# Substitutions in a minibinder against bacterial gluconokinase

The target was a bacterial gluconokinase.

Target sequence: MTTQAQDGNKGTAWVVMGVSGCGKTSIGERLAAALGVPFIEGDAFHSQANIAKMTAGIALTDDDRRDWLLTLRDKLATREGGAVLSCSSLKRAYRDLLRSAGGDVRFAHLAGERGLLLERVSNRPGHYMPPSLLDSQLDTLEPLQPDEAGITLDIRDTQEQLVAQILASARS

Starting minibinder: MRPLSPTQRMHLEIYAKAVRALMARGRGDIRAAAREALAMHVELDTLAEDFSEEEIIEMLERRLRSQ

Backbone model:
Amino acid sequence: MTTQAQDGNKGTAWVVMGVSGCGKTSIGERLAAALGVPFIEGDAFHSQANIAKMTAGIALTDDDRRDWLLTLRDKLATREGGAVLSCSSLKRAYRDLLRSAGGDVRFAHLAGERGLLLERVSNRPGHYMPPSLLDSQLDTLEPLQPDEAGITLDIRDTQEQLVAQILASARS
Amino acid sequence: MRPLSPTQRMHLEIYAKAVRALMARGRGDIRAAAREALAMHVELDTLAEDFSEEEIIEMLERRLRSQ
Repeated sequence: MTTQAQDGNKGTAWVVMGVSGCGKTSIGERLAAALGVPFIEGDAFHSQANIAKMTAGIALTDDDRRDWLLTLRDKLATREGGAVLSCSSLKRAYRDLLRSAGGDVRFAHLAGERGLLLERVSNRPGHYMPPSLLDSQLDTLEPLQPDEAGITLDIRDTQEQLVAQILASARS
Repeated sequence: MRPLSPTQRMHLEIYAKAVRALMARGRGDIRAAAREALAMHVELDTLAEDFSEEEIIEMLERRLRSQ
């Protein structure tokens, strides 16, 4: 049995990142289909231990989150021919952990102004409470830095335009 | 209402159990506990792709009251 391929032969891994409601899953699925590579829904891979904490109404710690991110990193590390991952990836430390999967790992940040993001989260009939959760995530968010491979996109663009911009950025 | 994906269904189940646990610990009624669970588990945000916070709370209320 051969060991899994490592650096140098992996296709590009794209991580579609952003705060809740930005479109990570929708854009991730479209991008993966356009590239002909697997889509990995990051929120599907919490450990049984983390699920037990969450079902008991207990907040995950930073160590618990690290275990989840390590699992996602390992899925990227074993890719063949590329992959697209959805993961909020709000802090650079989280992105560095995912980047340690090796090869060409890039981030597509689906960014929007607070007002537009609030509209997407709150824009339904019968809404009683504005979602203060978005403010917590925006406070946590560390935008992509200039030395990080990837692209920041504006969620006012259509899904088709967002995917096209991501694909165009990869041709450099 | 559109069908839930497998991941969205799993997240709804996790939230429903978290709400019961929070209520059992005196953390409010269904709606208050639901808001706390949603704020606590930001890593479970696939429902927010398709549903507002109020719609998610209504789904949780319906599920918990039917039991």

All structures and binding outcomes described here were predicted by computation, and none was measured.

## Design 1

The binder received A to E at position 39 and E to D at position 43. A39 had rested on target L133, while E43 lay against target H46, R65 and W68, forming a salt bridge with R65.

With both substitutions, predicted affinity was essentially preserved, and the starting sequence remained the working design. E39 only grazed L133. Binder D43 kept the salt bridge but lost H46 and W68. The substitutions may have been individually neutral or may have offset each other.

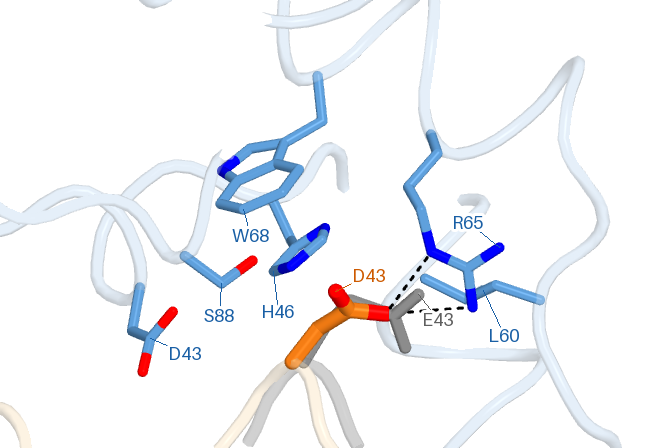
E to D at binder position 43 near target H46, R65 and W68, with the old side chain gray, the new one orange and target residues blue. Throughout, dashed lines are the polar contacts of just the one model drawn; a bond that most other predictions lack is treated as absent in the text.

## Design 2

Next came M to Q at position 40 and D to Y at position 45. M40 had covered target G57, I58 and A59, and D45 had formed a salt bridge with target K24.

Predicted affinity fell sharply. Q40 hardly reached G57, Y45 lay against target S20 and M129, and the binder shifted, loosening its first helix from target A56 and G57. Losing either the nonpolar packing or the charge pair could explain the drop.

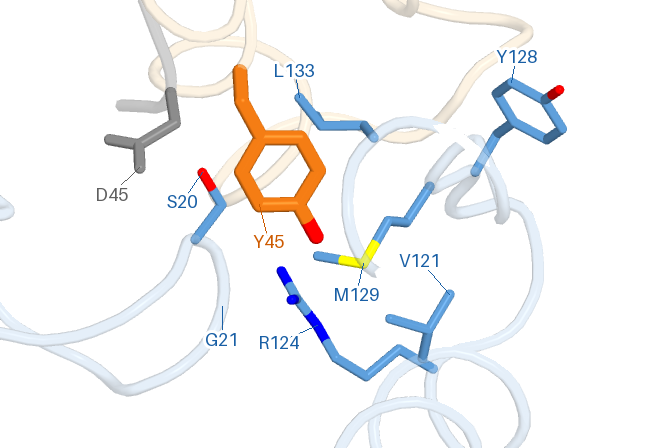
D to Y at binder position 45, with target S20, G21 and M129.

## Design 3

The only substitution was L to I at position 38, in the binder's second helix, where leucine had just brushed target L133.

The computed verdict was strongly unfavorable, and no reliable bound arrangement emerged. So faint a contact does not explain this. Isoleucine branches close to the backbone and may have disturbed the helix or the binder's own packing.

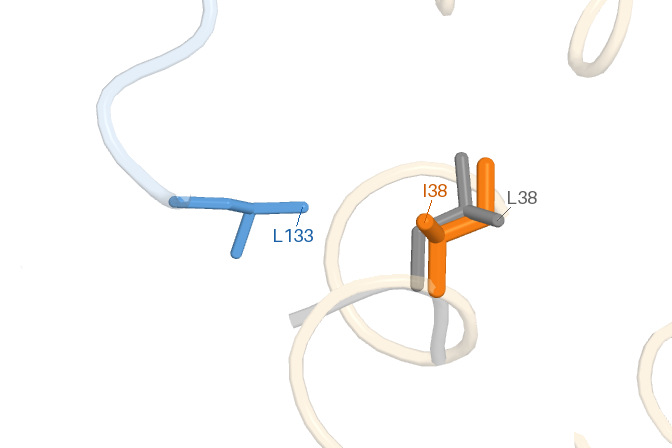
L to I at binder position 38 beside target L133, with the variant laid onto the earlier pose.

## Design 4

The first helix received T to V at position 7 and A to S at position 18. T7 had packed against target E41 and A44. A18 had sat on target T55, joined to it by a backbone hydrogen bond.

This variant showed improved predicted binding and became the working design. V7 kept the same neighbors, while S18 held on to T55 and added a hydrogen bond to the backbone of target M54. A small hydroxyl suits an accessible backbone group, though the more nonpolar valine may also have contributed.

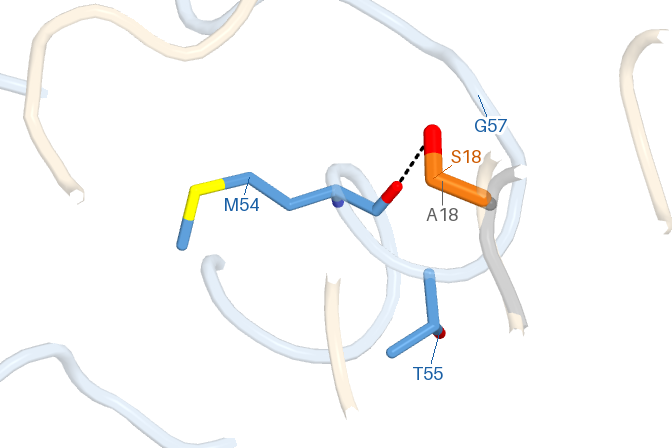
A to S at binder position 18, with target M54, T55 and G57.

## Design 5

This design combined K to W at position 17 with E to Y at position 49. K17 had leaned on target T55, and E49 had hydrogen-bonded to the backbone of target G23 and K24.

The prediction was a steep decline from the working design. W17 still met T55, but Y49 made only glancing contact with G23, and the binder moved. Backbone amides in a glycine-rich loop often welcome a carboxylate, so losing the glutamate was a plausible cause, as was the bulk of tryptophan.

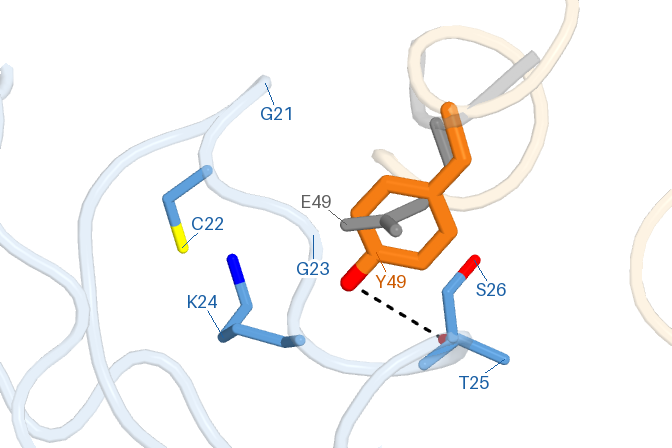
E to Y at binder position 49, along target G21 through S26.

## Design 6

The substitutions were H to N at position 11 and T to A at position 46. H11 had hydrogen-bonded to the backbone of target D43, and T46 had packed against target E41 and D43.

The pair had a favorable computed effect and was carried into the working design. N11 only skimmed target D43 in this model, while A46 made a backbone hydrogen bond to it. Binder D45 also gained a hydrogen bond to target S20. Smaller side chains may have let the binder's loop settle better, but neither substitution was tested alone.

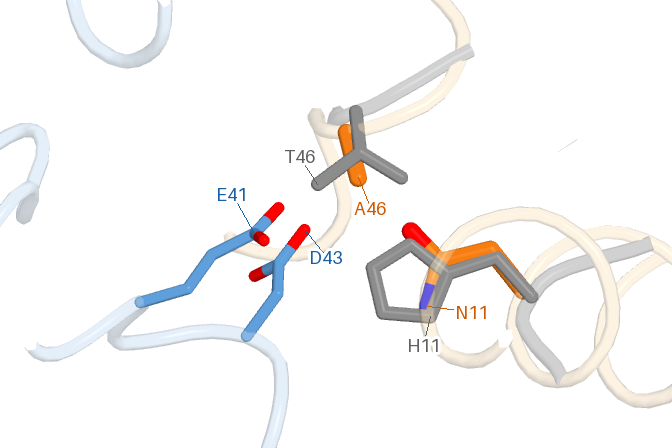
T to A at binder position 46 and H to N at position 11, with target E41 and D43.

## Design 7

Here A to F at position 21 accompanied E to S at position 49. A21 had touched target A56. E49 had been bonding to the backbone of target G21, G23 and K24 and forming a salt bridge with K24.

With these substitutions, predicted affinity slipped. S49 bonded to the backbone of K24 and T25 but could not replace the charge pair. F21 stayed on A56, while binder L22 and R25 lost target G57, suggesting that the ring pushed this end of the helix away.

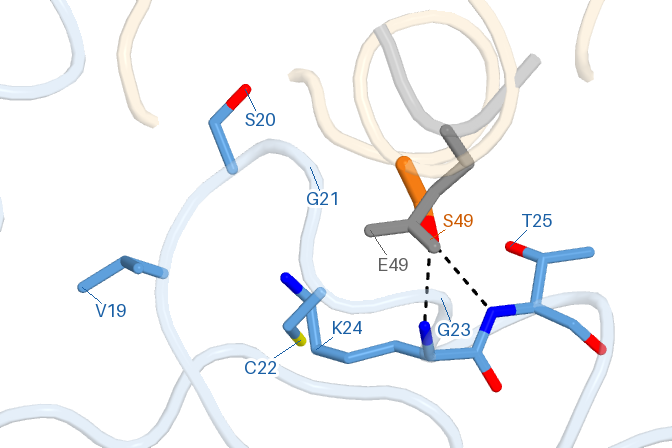
E to S at binder position 49, along target V19 through T25.

## Design 8

The binder received H to F at position 41 and E to L at position 53. H41 had packed on target M54 and hydrogen-bonded to its backbone, whereas E53 had lightly touched target R120 and S132.

Modelled affinity fell. F41 spread over target M54, G57 and I58, and L53 reached target V121, M129 and L133. The added packing may not have compensated for histidine's hydrogen bond, which a phenyl ring cannot supply, though the leucine could also have been responsible.

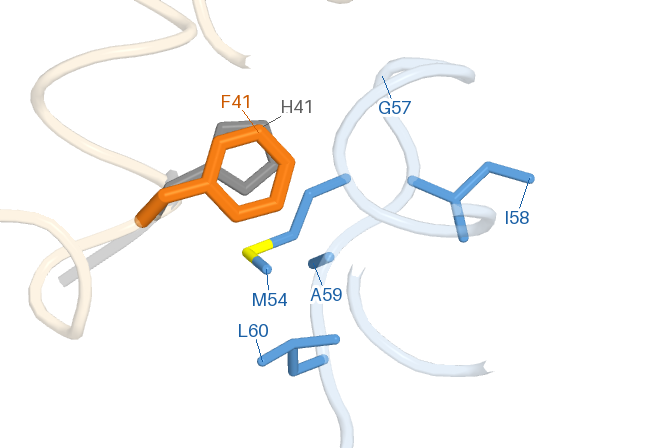
H to F at binder position 41, with target M54, G57 and I58.

## Design 9

E to Y at position 43 was made alone. The glutamate had contacted target H46, R65 and W68, pairing its charge with R65.

The computed verdict was unfavorable. Y43 kept the backbone hydrogen bond to H46 and packed against target R65, W68 and Y94, but the salt bridge was gone. Even with aromatic neighbors, this site appeared to prefer a negative charge.

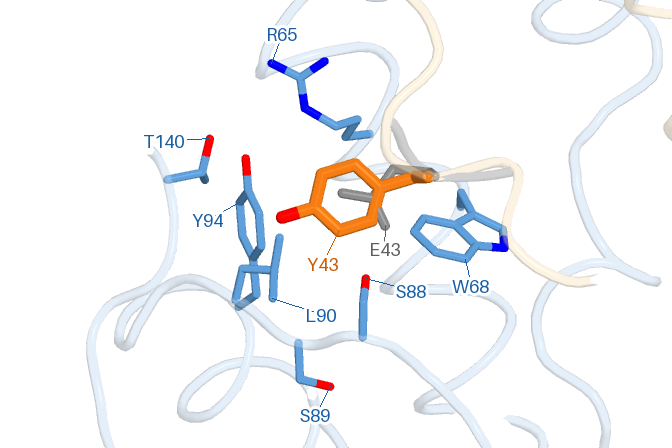
E to Y at binder position 43, with target R65, W68 and Y94.

## Design 10

E to D at position 43 returned, this time alone, replacing the same glutamate that lay against target H46, R65 and W68.

The variant showed stronger predicted binding and became the working design. Binder D43 retained the R65 salt bridge, the backbone bond to H46 and the W68 contact, and it also packed against target L60. The shorter acid may have fitted more snugly. In design 1, E39 or the different surrounding sequence could have masked this benefit.

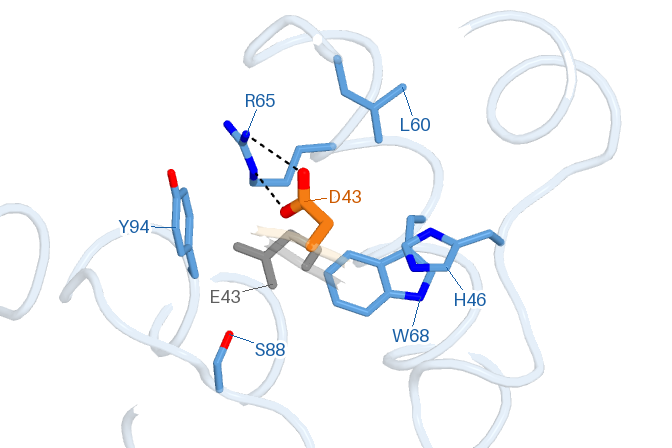
E to D at binder position 43, with target H46, L60, R65 and W68.

## Design 11

This design paired I to Q at position 14 with S to V at position 52. I14 had nestled among target I51, M54 and T55, and S52 had touched target S122.

Predicted binding dropped far below that of the working design. Q14 hydrogen-bonded to T55 and the I51 backbone, but binder S18 lost its hold on T55. V52 lay against target V121. New hydrogen bonds were probably a poor exchange for isoleucine on this largely nonpolar patch, although the valine's share was unresolved.

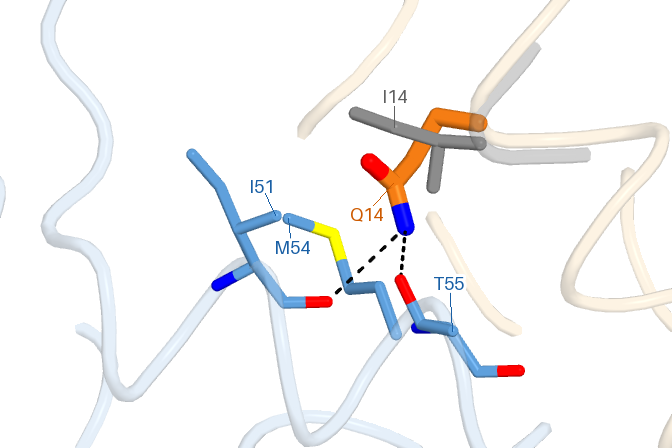
I to Q at binder position 14, with target I51, M54 and T55.

## Design 12

The substitutions were N to K at position 11 and L to V at position 44. In the working design, N11 hydrogen-bonded to target D43 and L44 packed against target M54.

The computed effect was severely unfavorable, and the binder could not be placed with confidence, leaving no new contacts to interpret. Lysine might have been too long despite the nearby acid, or valine too short to fill the leucine's space.

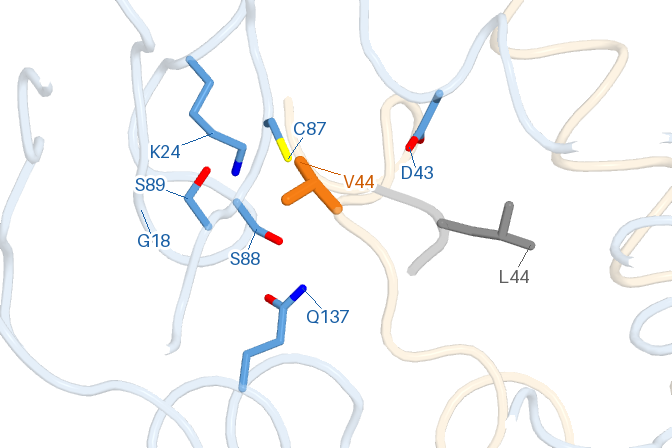
L to V at binder position 44 near target K24, D43 and S88, with the variant laid onto the earlier pose.

## Design 13

The first helix received M to I at position 10 and A to L at position 21. M10 had only skirted target D43 and A44, while A21 sat on target A56.

With this pair, predicted affinity dropped steeply. I10 made no consistent target contact. L21 remained on A56, but binder S18 lost its packing on target T55, and L22 and R25 lost target G57. The echo of design 7 suggested that a large residue at 21 wedged the surfaces apart, though both designs carried another substitution.

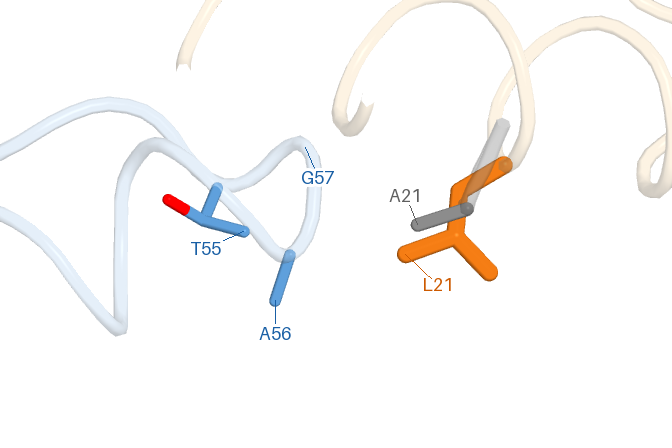
A to L at binder position 21, with target T55, A56 and G57.

## Design 14

V to T at position 7 was combined with K to R at position 17. V7 had packed against target E41, D43 and A44, and K17 against target T55.

Modelled affinity fell sharply. T7 now hydrogen-bonded to target E29, and R17 reached the backbone of target A44 and H46, while binder S18 and L22 lost packing on target T55 and G57. The first helix seemed to have been displaced. Threonine had occupied the original site in the starting design, which pointed tentatively to the arginine.

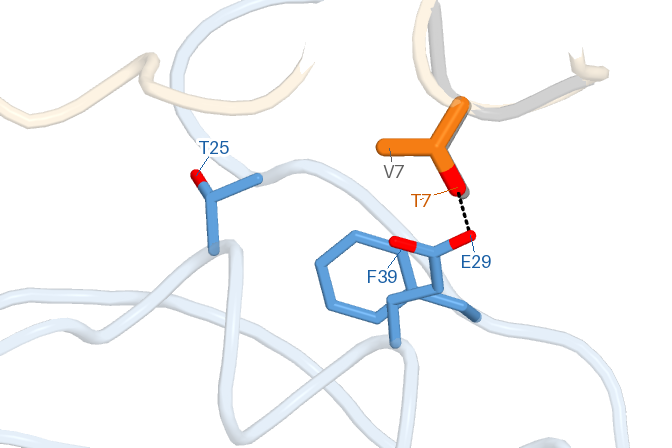
V to T at binder position 7 near target T25, E29 and F39, with the old binder laid onto the new pose.

## Design 15

The binder's loop received V to M at position 42 and E to Y at position 49. V42 had packed on target L133 and made a backbone hydrogen bond to target Q137. E49 had engaged target G21, G23 and K24.

The computed verdict was unfavorable. M42 kept the Q137 bond but exchanged L133 for packing on Q137 and T140. Y49 rested on target T25 and S26, without the backbone bonds or salt bridge. Every replacement of E49 had accompanied a predicted loss, consistent with a need for its carboxylate, although none was made alone.

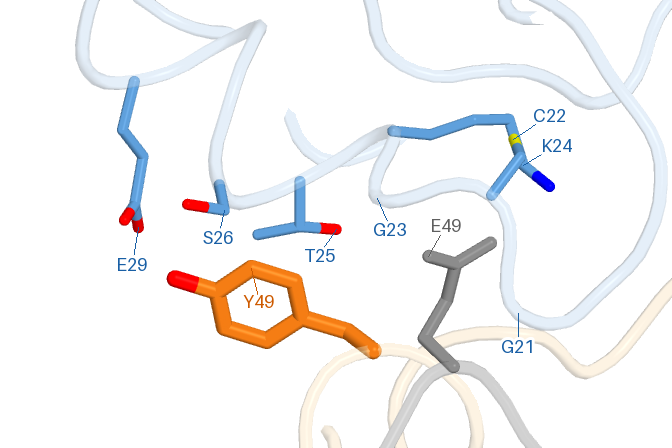
E to Y at binder position 49, with target G23, K24, T25 and S26.

## Design 16

The substitutions were D to S at position 43 and E to Q at position 55. Binder D43 had paired with target R65 and packed against L60 and W68, while E55 scarcely reached target V121.

This variant showed much weaker predicted binding. S43 kept target H46 and W68 but lost L60 and R65, and Q55 only brushed target N123. Together with design 9, this made the missing salt bridge the likelier cause.

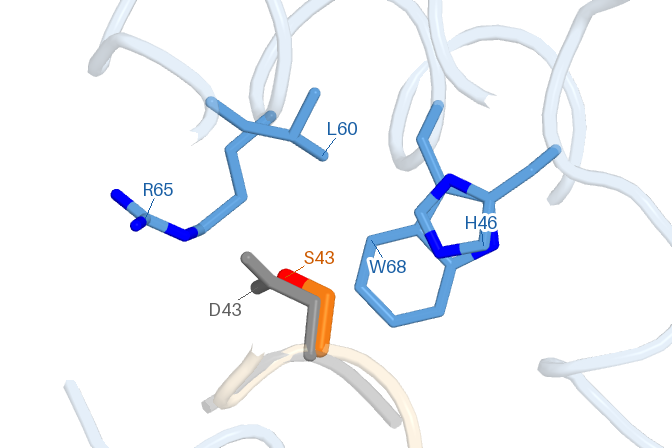
D to S at binder position 43, with target H46, L60, R65 and W68.

## The best design and what the target favored

Design 10 was the best overall, with a confidently modelled interface and far better predicted binding than the start. It carried T to V at position 7, H to N at 11, A to S at 18, E to D at 43 and T to A at 46.

Final sequence: MRPLSPVQRMNLEIYAKSVRALMARGRGDIRAAAREALAMHVDLDALAEDFSEEEIIEMLERRLRSQ

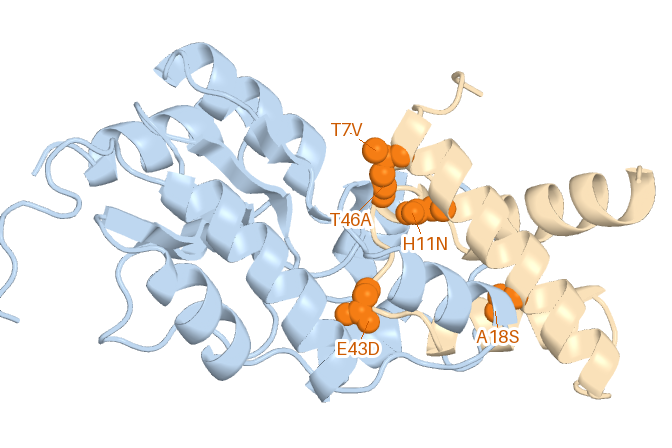
The final complex, with the target pale blue, the binder pale orange and the side chains that differ from the start as orange spheres.

The predictions favored acidic side chains in the binder's loop. The clearest case was position 43, preferably aspartate, facing target R65. D45 and E49 paired with target K24, and E49 also bonded to the neighboring backbone. Replacing these acids with tyrosine or serine always accompanied a predicted loss.

The target stretch from I51 to A59 appeared to favor nonpolar packing from binder I14, L22, M40 and L44, together with backbone hydrogen bonds from S18, R25 and H41. Around target D43, the models favored compact residues: V7, N11 and A46. Most of these preferences rested on modelled contacts and paired substitutions, so they were less certain individually.

The predictions argued against isoleucine at 38 and, more tentatively, against enlarging A21, replacing K17 with tryptophan or arginine, and putting glutamine at 14 or 40. Overall they favored keeping the charge pairs and refining the fit with small side chains.